The target was a colicin immunity protein from Enterobacterales.

Target sequence: MSIKLIDLTKKLVLSQISASDFEIQFFSLWREESNSGLLSKDSKEISECLYVIFDLAERFTPDTERSDIEIDEITLKKEAKLALEKFKFI

Starting antibody Fv, with heavy (HC) and light (LC) chains each numbered sequentially: VH: EVQLVQSGAEVKKPGASVKVSCKASGYISSAEWMHWVRQAPGQGLEWIGYIGAVEGAATYARKFQGRVTMTADTSTSTVYMELSSLRSEDTAVYYCARYPIPFVDDRAYWGQGTLVTVSS VL: DVQVTQSPSSLSASVGDRVTITCRSSQSLERSAKFIRLSWYLHKPGKAPQLLIYEVSNRASGVPDRFSGSGSGTDFTLTISSLQPEDFATYYCQQSLSGSVTFGQGTKVEIK

Computed backbone of the complex, before any changes:
């Protein structure tokens, strides 16, 4: 189940969905898997990767006015790709 | 279960630096972010910044930018906060903390606090 | 930066009283599909802060039913339905919009 969150992130990195669509789908899927209890059953490796991606998605904004810790689409995709590579999902 | 244990109290003179440690005594995820928060006498809680407990990347509150450095040592599960150019208004209890991860782990973990006193 | 302001700054109450504390942010904490990152903490001198409520209305593990949270947009409320002796403390709201964290100035709840 949480592999779906990884797969969605791959689509973002491959530019198959926009960052804004990724955000909507990512948090929707996160709520769904949280409500079903599936997030707590992930392996250590999946959970660690997803926590990094969760932080990135939380900091993403499409707005041009950003705080110091907010990130744009280019940074979101770059850092998400690095996370997937670090945890061996790509 | 995670417990956060901080280094002991420090007394410093103005202009000095202090380095406070925070050791986790349980498993820490590579994705966890360790926050530093302080409370000066008679004041509320003030956020200083956070650091990835494994990755070591840090983000600081604007007020502390240029004076604070956070580092992580994954081999000992310890993070550090160093505050330089100390002033009397930096006298406070300094806490490390891990905030909840929404709907996965709804527990917050806080260190016991480290009193740092800056006096002439 | 997003600022949060609590009201009142202090209050006196008796055991069994209903207590309401408000938190107002300088901008809406609602962001598209993201979670509303608004939390409430209890803090006693000499102890670490204790998480009560996260994501506006969710009680943290081990927190009694008498604590509840609500709100949206810029206005949020912590309610203690029947104050207990252990509830005399200072309460803080906390926002973490976009990863940056800000605490309210605190609300001291004192025994009358």
């Amino acid at each position: 189940m949480s592999i779906k969150l990884i797969d969605l992130t791959k689509k973002l990195v491959l530019s198959q969905i926009s960052a804004s669509d990724f955000e909507i789908q990512f948090f929707s899927l996160w709520r769904e898997e949280s409500n079903s209890g599936l997030l707590s059953k992930d392996s250590k490796e999946i959970s660690e990767c997803l926590y990094v991606i969760f932080d990135l998605a939380e900091r993403f904004t499409p707005d041009t006015e950003r705080s110091d810790i907010e990130i744009d689409e280019i940074t979101l995709k770059k850092e998400a790709k690095l996370a997937l590579e670090k945890f061996k999902f790509i | 279960e995670v417990q956060l244990v901080q280094s002991g109290a420090e007394v410093k003179k103005p202009g000095a630096s202090v380095k406070v440690s925070c050791k986790a005594s349980g498993y820490i995820s590579s994705a966890e972010w360790m926050h530093w928060v302080r409370q000066a006498p008679g004041q509320g809680l003030e956020w200083i910044g956070y650091i990835g407990a494994v990755e070591g990347a840090a983000t600081y509150a604007r007020k502390f930018q240029g004076r604070v450095t956070m580092t992580a040592d994954t081999s000992t599960s310890t993070v550090y906060m160093e505050l330089s150019s100390l002033r009397s208004e930096d006298t406070a209890v300094y806490y490390c903390a891990r905030y909840p991860i929404p709907f996965v782990d709804d527990r917050a973990y806080w260190g016991q606090g480290t009193l740092v006193t800056v006096s002439s | 930066d997003v600022q949060v302001t609590q009201s009142p700054s202090s209050l006196s109450a008796s055991v069994g009283d209903r207590v309401t504390i408000t938190c107002r942010s300088s901008q809406s904490l609602e962001r598209s599909a993201k979670f509303i990152r608004l939390s409430w903490y209890l803090h006693k001198p000499g102890k670490a802060p204790q998480l009560l409520i996260y994501e506006v209305s969710n009680r943290a593990s081990g927190v009694p039913d008498r604590f509840s949270g609500s709100g949206s947009g810029t206005d949020f409320t912590l309610t203690i339905s029947s104050l207990q002796p252990e509830d005399f403390a200072t309460y803080y709201c906390q926002q973490s919009l976009s990863g940056s964290v800000t605490f309210g100035q605190g609300t001291k709840v004192e025994i009358k």

Every structure and effect on binding reported here came from computation, not experiment.

## Variant 1: LC Lys34Phe

LC Lys34, in CDR-L1, was replaced by phenylalanine. The lysine had formed a salt bridge with target Glu23, lain against Phe27 and Glu58, and made backbone-mediated hydrogen bonds with target Arg31 and Phe60. Predicted binding worsened sharply, and the starting sequence remained the working design. The variant could not be placed reliably on the target, so loss of the charge and its polar contacts was only a plausible cause.

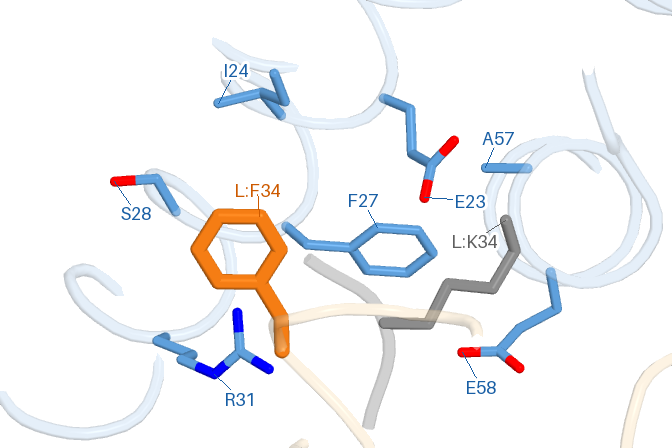
LC Lys34Phe overlaid on the earlier pose, with the old side chain gray, the new one orange and target residues, including Glu23, Phe27 and Glu58, blue. Throughout, dashed lines are the polar contacts of just the one model drawn; some don't hold up in repeat predictions, and the text doesn't count them.

## Variant 2: HC Trp33Arg

HC Trp33, which rested against target Asp55 from CDR-H1, became arginine. With this swap, binding was expected to be better, and the variant became the working design. The arginine formed a salt bridge with Asp55, which apparently outweighed any repulsion from nearby target Arg59.

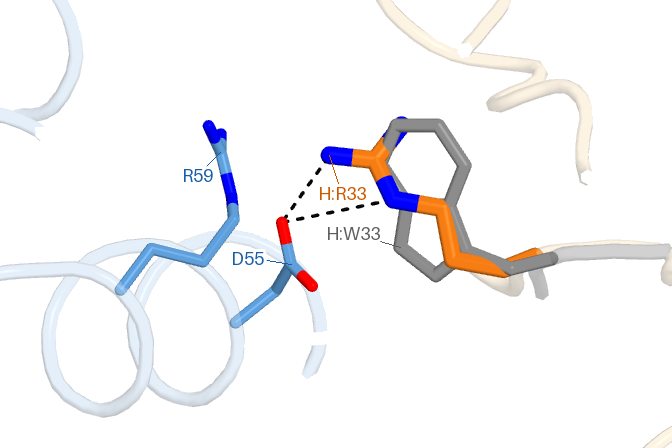
HC Trp33Arg beside target Asp55 and Arg59.

## Variant 3: LC Phe35Ser

Serine replaced LC Phe35, a CDR-L1 residue nestled among target Phe27, Trp30, Arg31 and Phe54. In the prediction, the mutant looked like a step backward and was set aside. Serine made no lasting contact, and new salt bridges elsewhere seemingly could not make up for leaving this largely aromatic patch without its partner ring.

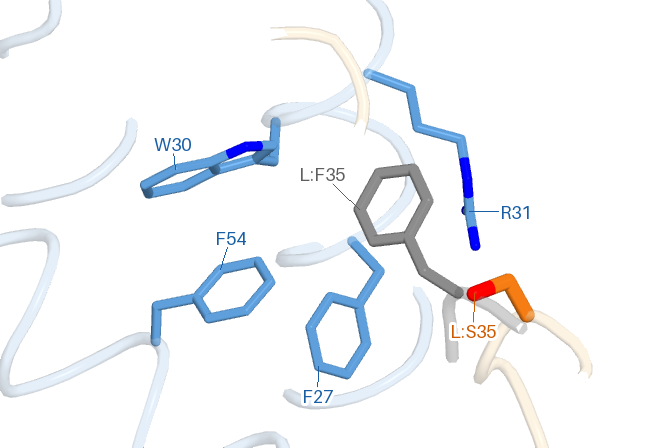
LC Phe35Ser with target Phe27, Trp30, Arg31 and Phe54.

## Variant 4: HC Tyr50Phe

In CDR-H2, HC Tyr50, which only grazed target Arg59, was changed to phenylalanine. Modelled binding moved neither up nor down relative to the working design, so tyrosine stayed. The new ring met target Ile69, but neither this contact nor the missing hydroxyl appeared to matter much at this stage.

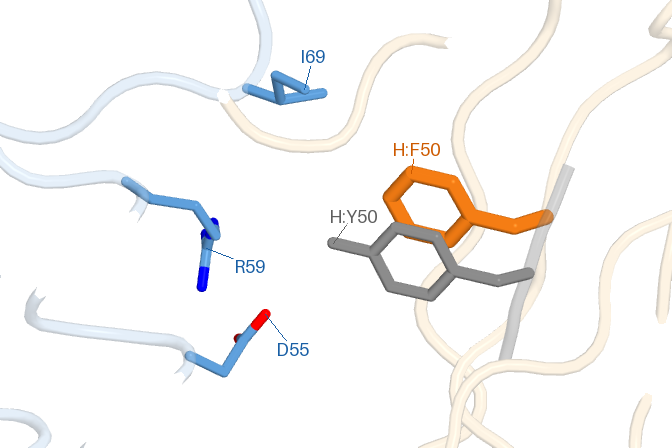
HC Tyr50Phe near target Asp55, Arg59 and Ile69.

## Variant 5: HC Glu32Leu

HC Glu32, a CDR-H1 residue with no persistent target contact, was swapped for leucine. Predicted binding held, and the swap was not kept. Leucine leaned on target Tyr51, suggesting that an added hydrophobic contact need not bring a net gain.

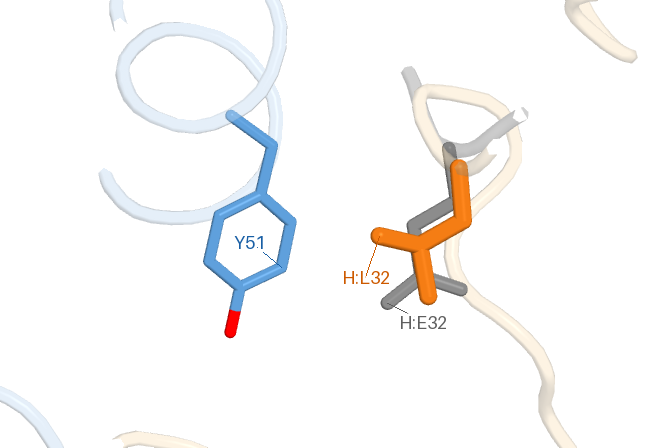
HC Glu32Leu beside target Tyr51.

## Variant 6: HC Gly52Ile

Isoleucine replaced HC Gly52, which had no stable hold on the target from CDR-H2. Binding was computed to be far better, and the swap entered the working design. Isoleucine packed against target Asp55, while HC Tyr50 gained a hydrogen bond to that residue and HC Arg33 a salt bridge to target Glu58. Hydrogen bonding to target Glu48 shifted from HC Tyr27 and Ser30 to HC Ser29. The branched side chain probably filled a gap and helped organize the polar contacts around it.

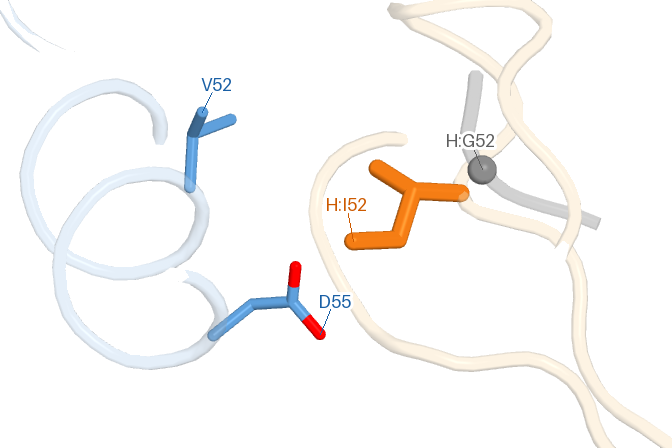
HC Gly52Ile with target Val52 and Asp55.

## Variant 7: LC Ser32Pro

LC Ser32, in CDR-L1, brushed target Glu23 and Ile24 and was changed to proline. In the model, this looked like a wash, and serine was retained. Proline only skimmed Glu23, and its loop neighbours traded contacts in ways that may have cancelled out.

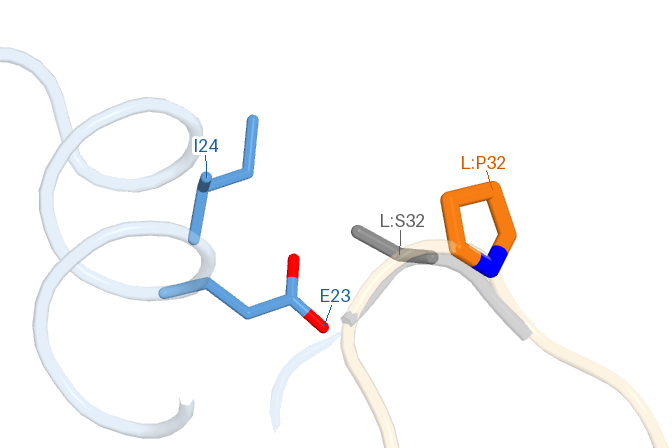
LC Ser32Pro near target Glu23 and Ile24.

## Variant 8: LC Arg31Gln

Glutamine replaced LC Arg31, a CDR-L1 residue salt-bridged to target Glu70. Computed binding showed no clear movement, leaving the working design unchanged. Glutamine lost the bridge and scarcely reached target Glu23, while LC Lys34 gained a hydrogen bond to the backbone of target Glu58. The bridge seemed either dispensable or readily compensated.

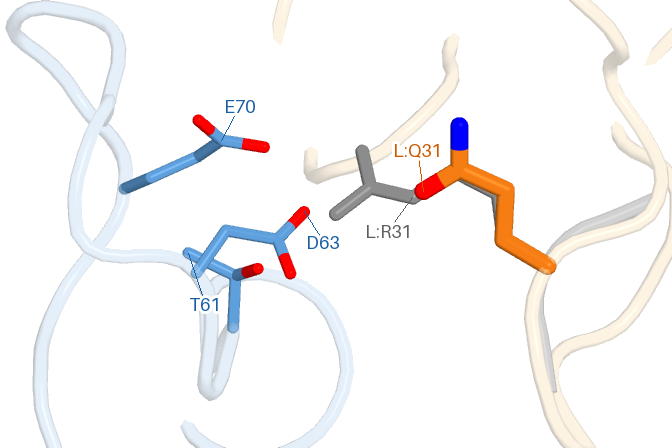
LC Arg31Gln with target Thr61, Asp63 and Glu70.

## Variant 9: LC Lys34Ser

LC Lys34, still paired with target Glu23 and lying along Phe27 and Glu58, was shortened to serine. Predicted binding worsened, and lysine stayed. Only the backbone hydrogen bond to target Arg31 survived at this position, and HC Ile101 lost contact with target Phe54. A small polar residue presumably lacked both the reach and the charge that this site favored.

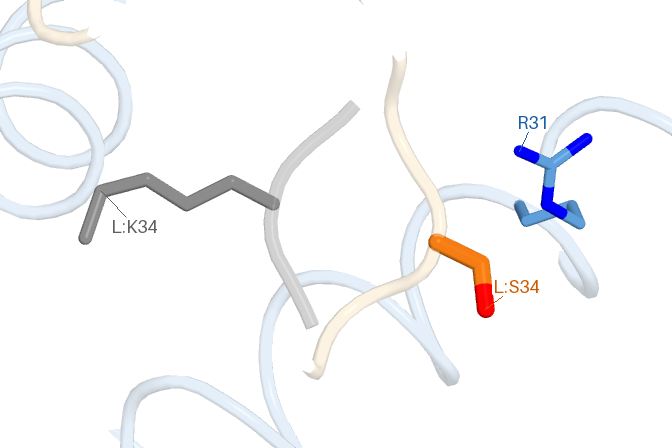
LC Lys34Ser beside target Arg31, with the previous binder overlaid on the new pose.

## Variant 10: LC Lys34Arg

The same lysine, with its contacts around target Glu23, was next exchanged for arginine. Binding was expected to be comparable, and the swap was not adopted. Arginine preserved the salt bridge and packing, and hydrogen-bonded to the target backbone at Ala57, Glu58 and Phe60. Together with the phenylalanine and serine variants, this pointed to a need for a long, positively charged side chain.

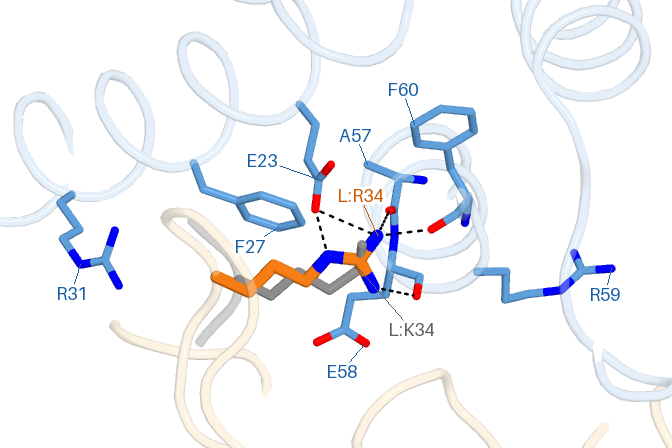
LC Lys34Arg among target Glu23, Phe27, Ala57, Glu58 and Phe60.

## Variant 11: HC Glu55Leu

HC Glu55, in CDR-H2, touched target Val52 and formed a salt bridge with target Lys86 before being changed to leucine. The mutant looked like an improvement in the prediction and was carried forward. Leucine packed against both residues, although the bridge and some hydrogen bonds elsewhere disappeared. The valine and the hydrocarbon stem of the lysine probably offered a surface better suited to a nonpolar partner.

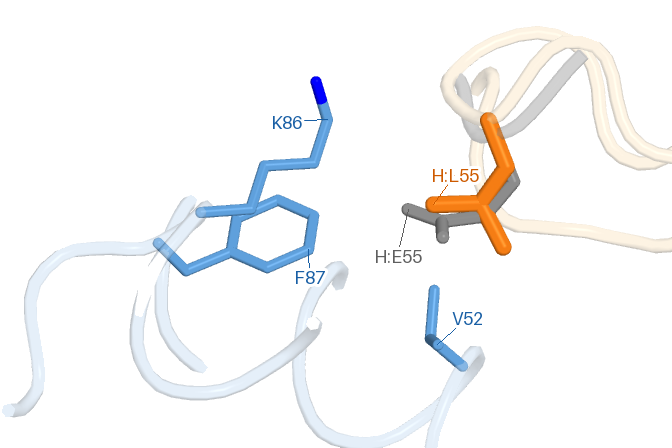
HC Glu55Leu with target Val52, Lys86 and Phe87.

## Variant 12: LC Ser32Phe

LC Ser32, still at the fringe of target Glu23 and Ile24, was enlarged to phenylalanine. Per the model, binding neither rose nor fell, and the working design stood. The ring settled against Glu23 and LC Arg31 gained a hydrogen bond to target Thr61, but these additions were perhaps too peripheral to count.

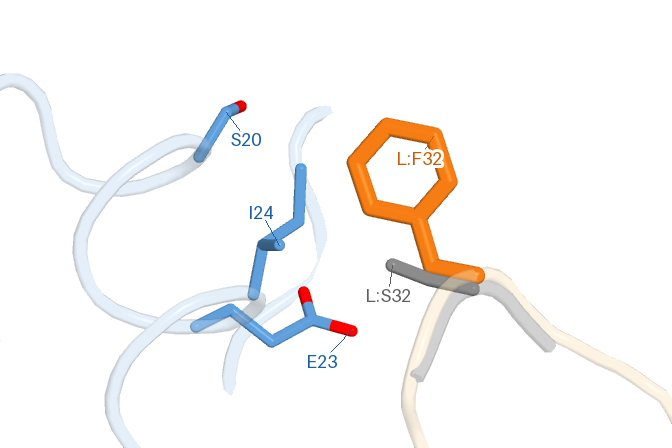
LC Ser32Phe near target Ser20, Glu23 and Ile24.

## Variant 13: HC Tyr27Phe

Phenylalanine replaced HC Tyr27, a CDR-H1 residue that by now made only glancing contact with target Lys44. Predicted binding held steady, and tyrosine was kept. The new ring had no lasting target contact, consistent with a position that contributed little.

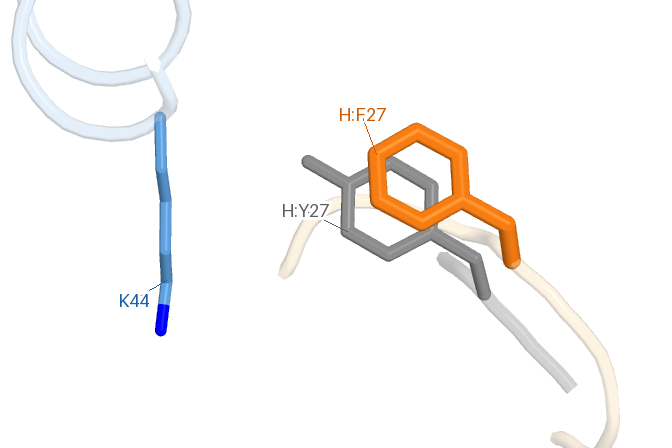
HC Tyr27Phe beside target Lys44.

## Variant 14: LC Ala33Gly

LC Ala33, in CDR-L1, touched target Ile24 and hydrogen-bonded through its backbone to target Arg31. With glycine in its place, binding was predicted to be similar, and alanine remained. The Ile24 contact vanished but the backbone bond persisted, suggesting that the methyl group was of little importance.

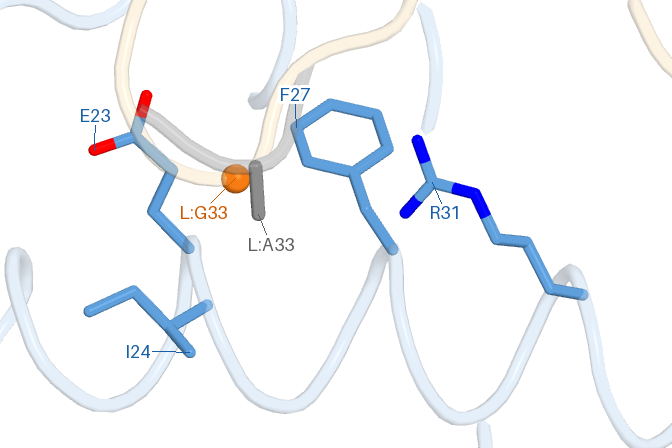
LC Ala33Gly with target Glu23, Ile24, Phe27 and Arg31.

## Variant 15: LC Ser32Gly

LC Ser32, lightly touching target Glu23 and Ile24, was reduced to glycine. The modelled result looked like a draw, and the swap was dropped. Glycine stayed at the edge of Glu23, while the backbone hydrogen bond of LC Ala33 moved from target Arg31 to Glu23. With proline and phenylalanine also tolerated, the position appeared largely indifferent to its side chain.

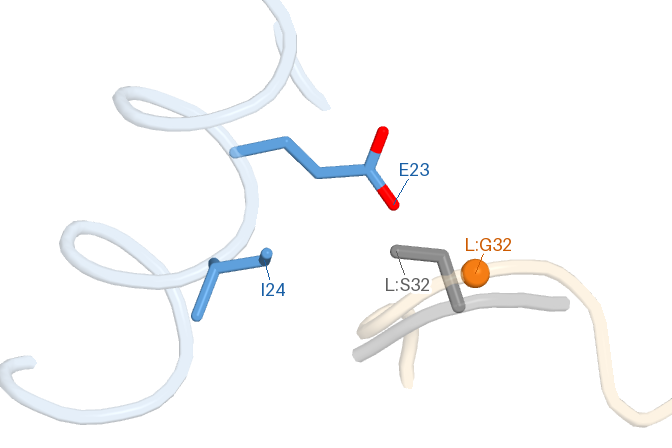
LC Ser32Gly near target Glu23 and Ile24.

## Variant 16: HC Ile52Asn

HC Ile52, seated against target Asp55, was exchanged for asparagine. Computed binding moved downward from the working design, so isoleucine stayed. Asparagine gave up that packing and only grazed target Val52, and HC Leu55 lost its contact with target Lys86. Since asparagine is of broadly similar length, the advantage of isoleucine probably lay in its nonpolar bulk and shape.

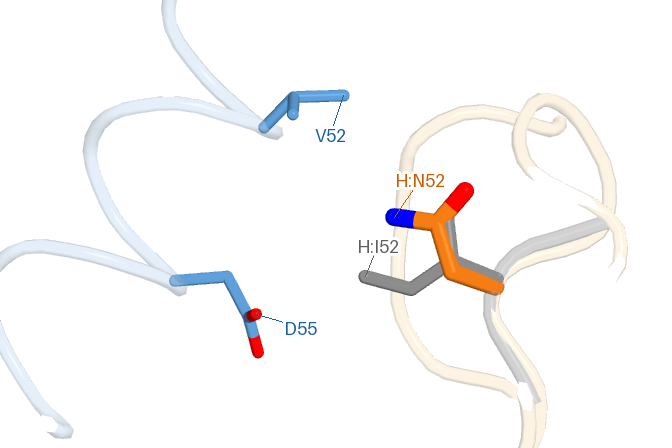
HC Ile52Asn with target Val52 and Asp55.

## Variant 17: LC Phe35Thr

Threonine replaced LC Phe35, whose ring still lay among target Phe27, Trp30, Arg31 and Phe54. Predicted binding worsened, and phenylalanine was retained. Threonine found no stable contact, and in CDR-H3, HC Phe103 and HC Val104 lost their packing against target Ser34 and Tyr51, respectively. Like serine, it was probably too small and polar for this patch.

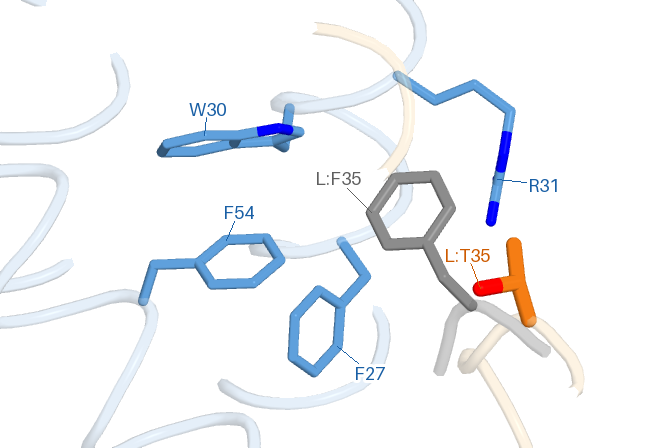
LC Phe35Thr with target Phe27, Trp30, Arg31 and Phe54.

## The resulting design

The best design combined HC Trp33Arg, HC Gly52Ile and HC Glu55Leu, and was predicted to bind far better than the starting antibody.

Final sequence: VH: EVQLVQSGAEVKKPGASVKVSCKASGYISSAERMHWVRQAPGQGLEWIGYIIAVLGAATYARKFQGRVTMTADTSTSTVYMELSSLRSEDTAVYYCARYPIPFVDDRAYWGQGTLVTVSS VL: DVQVTQSPSSLSASVGDRVTITCRSSQSLERSAKFIRLSWYLHKPGKAPQLLIYEVSNRASGVPDRFSGSGSGTDFTLTISSLQPEDFATYYCQQSLSGSVTFGQGTKVEIK

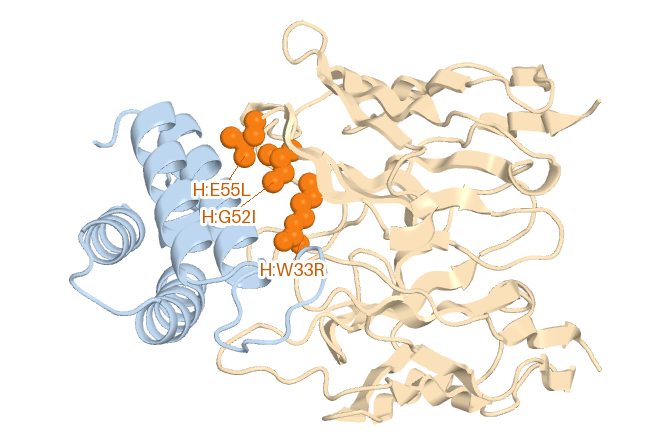
The final complex, with the target pale blue, the binder pale orange and side chains that differ from the start shown as orange spheres.

In the heavy chain, the predictions favored a positive charge at HC 33, facing target Asp55 and Glu58, supported by branched nonpolar side chains at HC 52, against target Asp55, and HC 55, against target Val52 and Lys86. In the light chain, they favored lysine or arginine at LC 34, paired with target Glu23, and an aromatic ring at LC 35, covering target Phe27, Trp30 and Phe54. HC Ile101 through Val104 added a hydrophobic stretch across target Trp30, Ser34, Tyr51 and Phe54, although these binder positions were never varied.

The predictions disfavored uncharged replacements at LC 34, small polar residues at LC 35, and glycine or asparagine at HC 52. The swaps tried at HC 27, 32 and 50 and at LC 31 to 33 made little difference, even where they added a contact. Overall, the modelled target preferred long basic side chains at Glu23, Asp55 and Glu58, with close nonpolar packing on the helical surfaces beside them.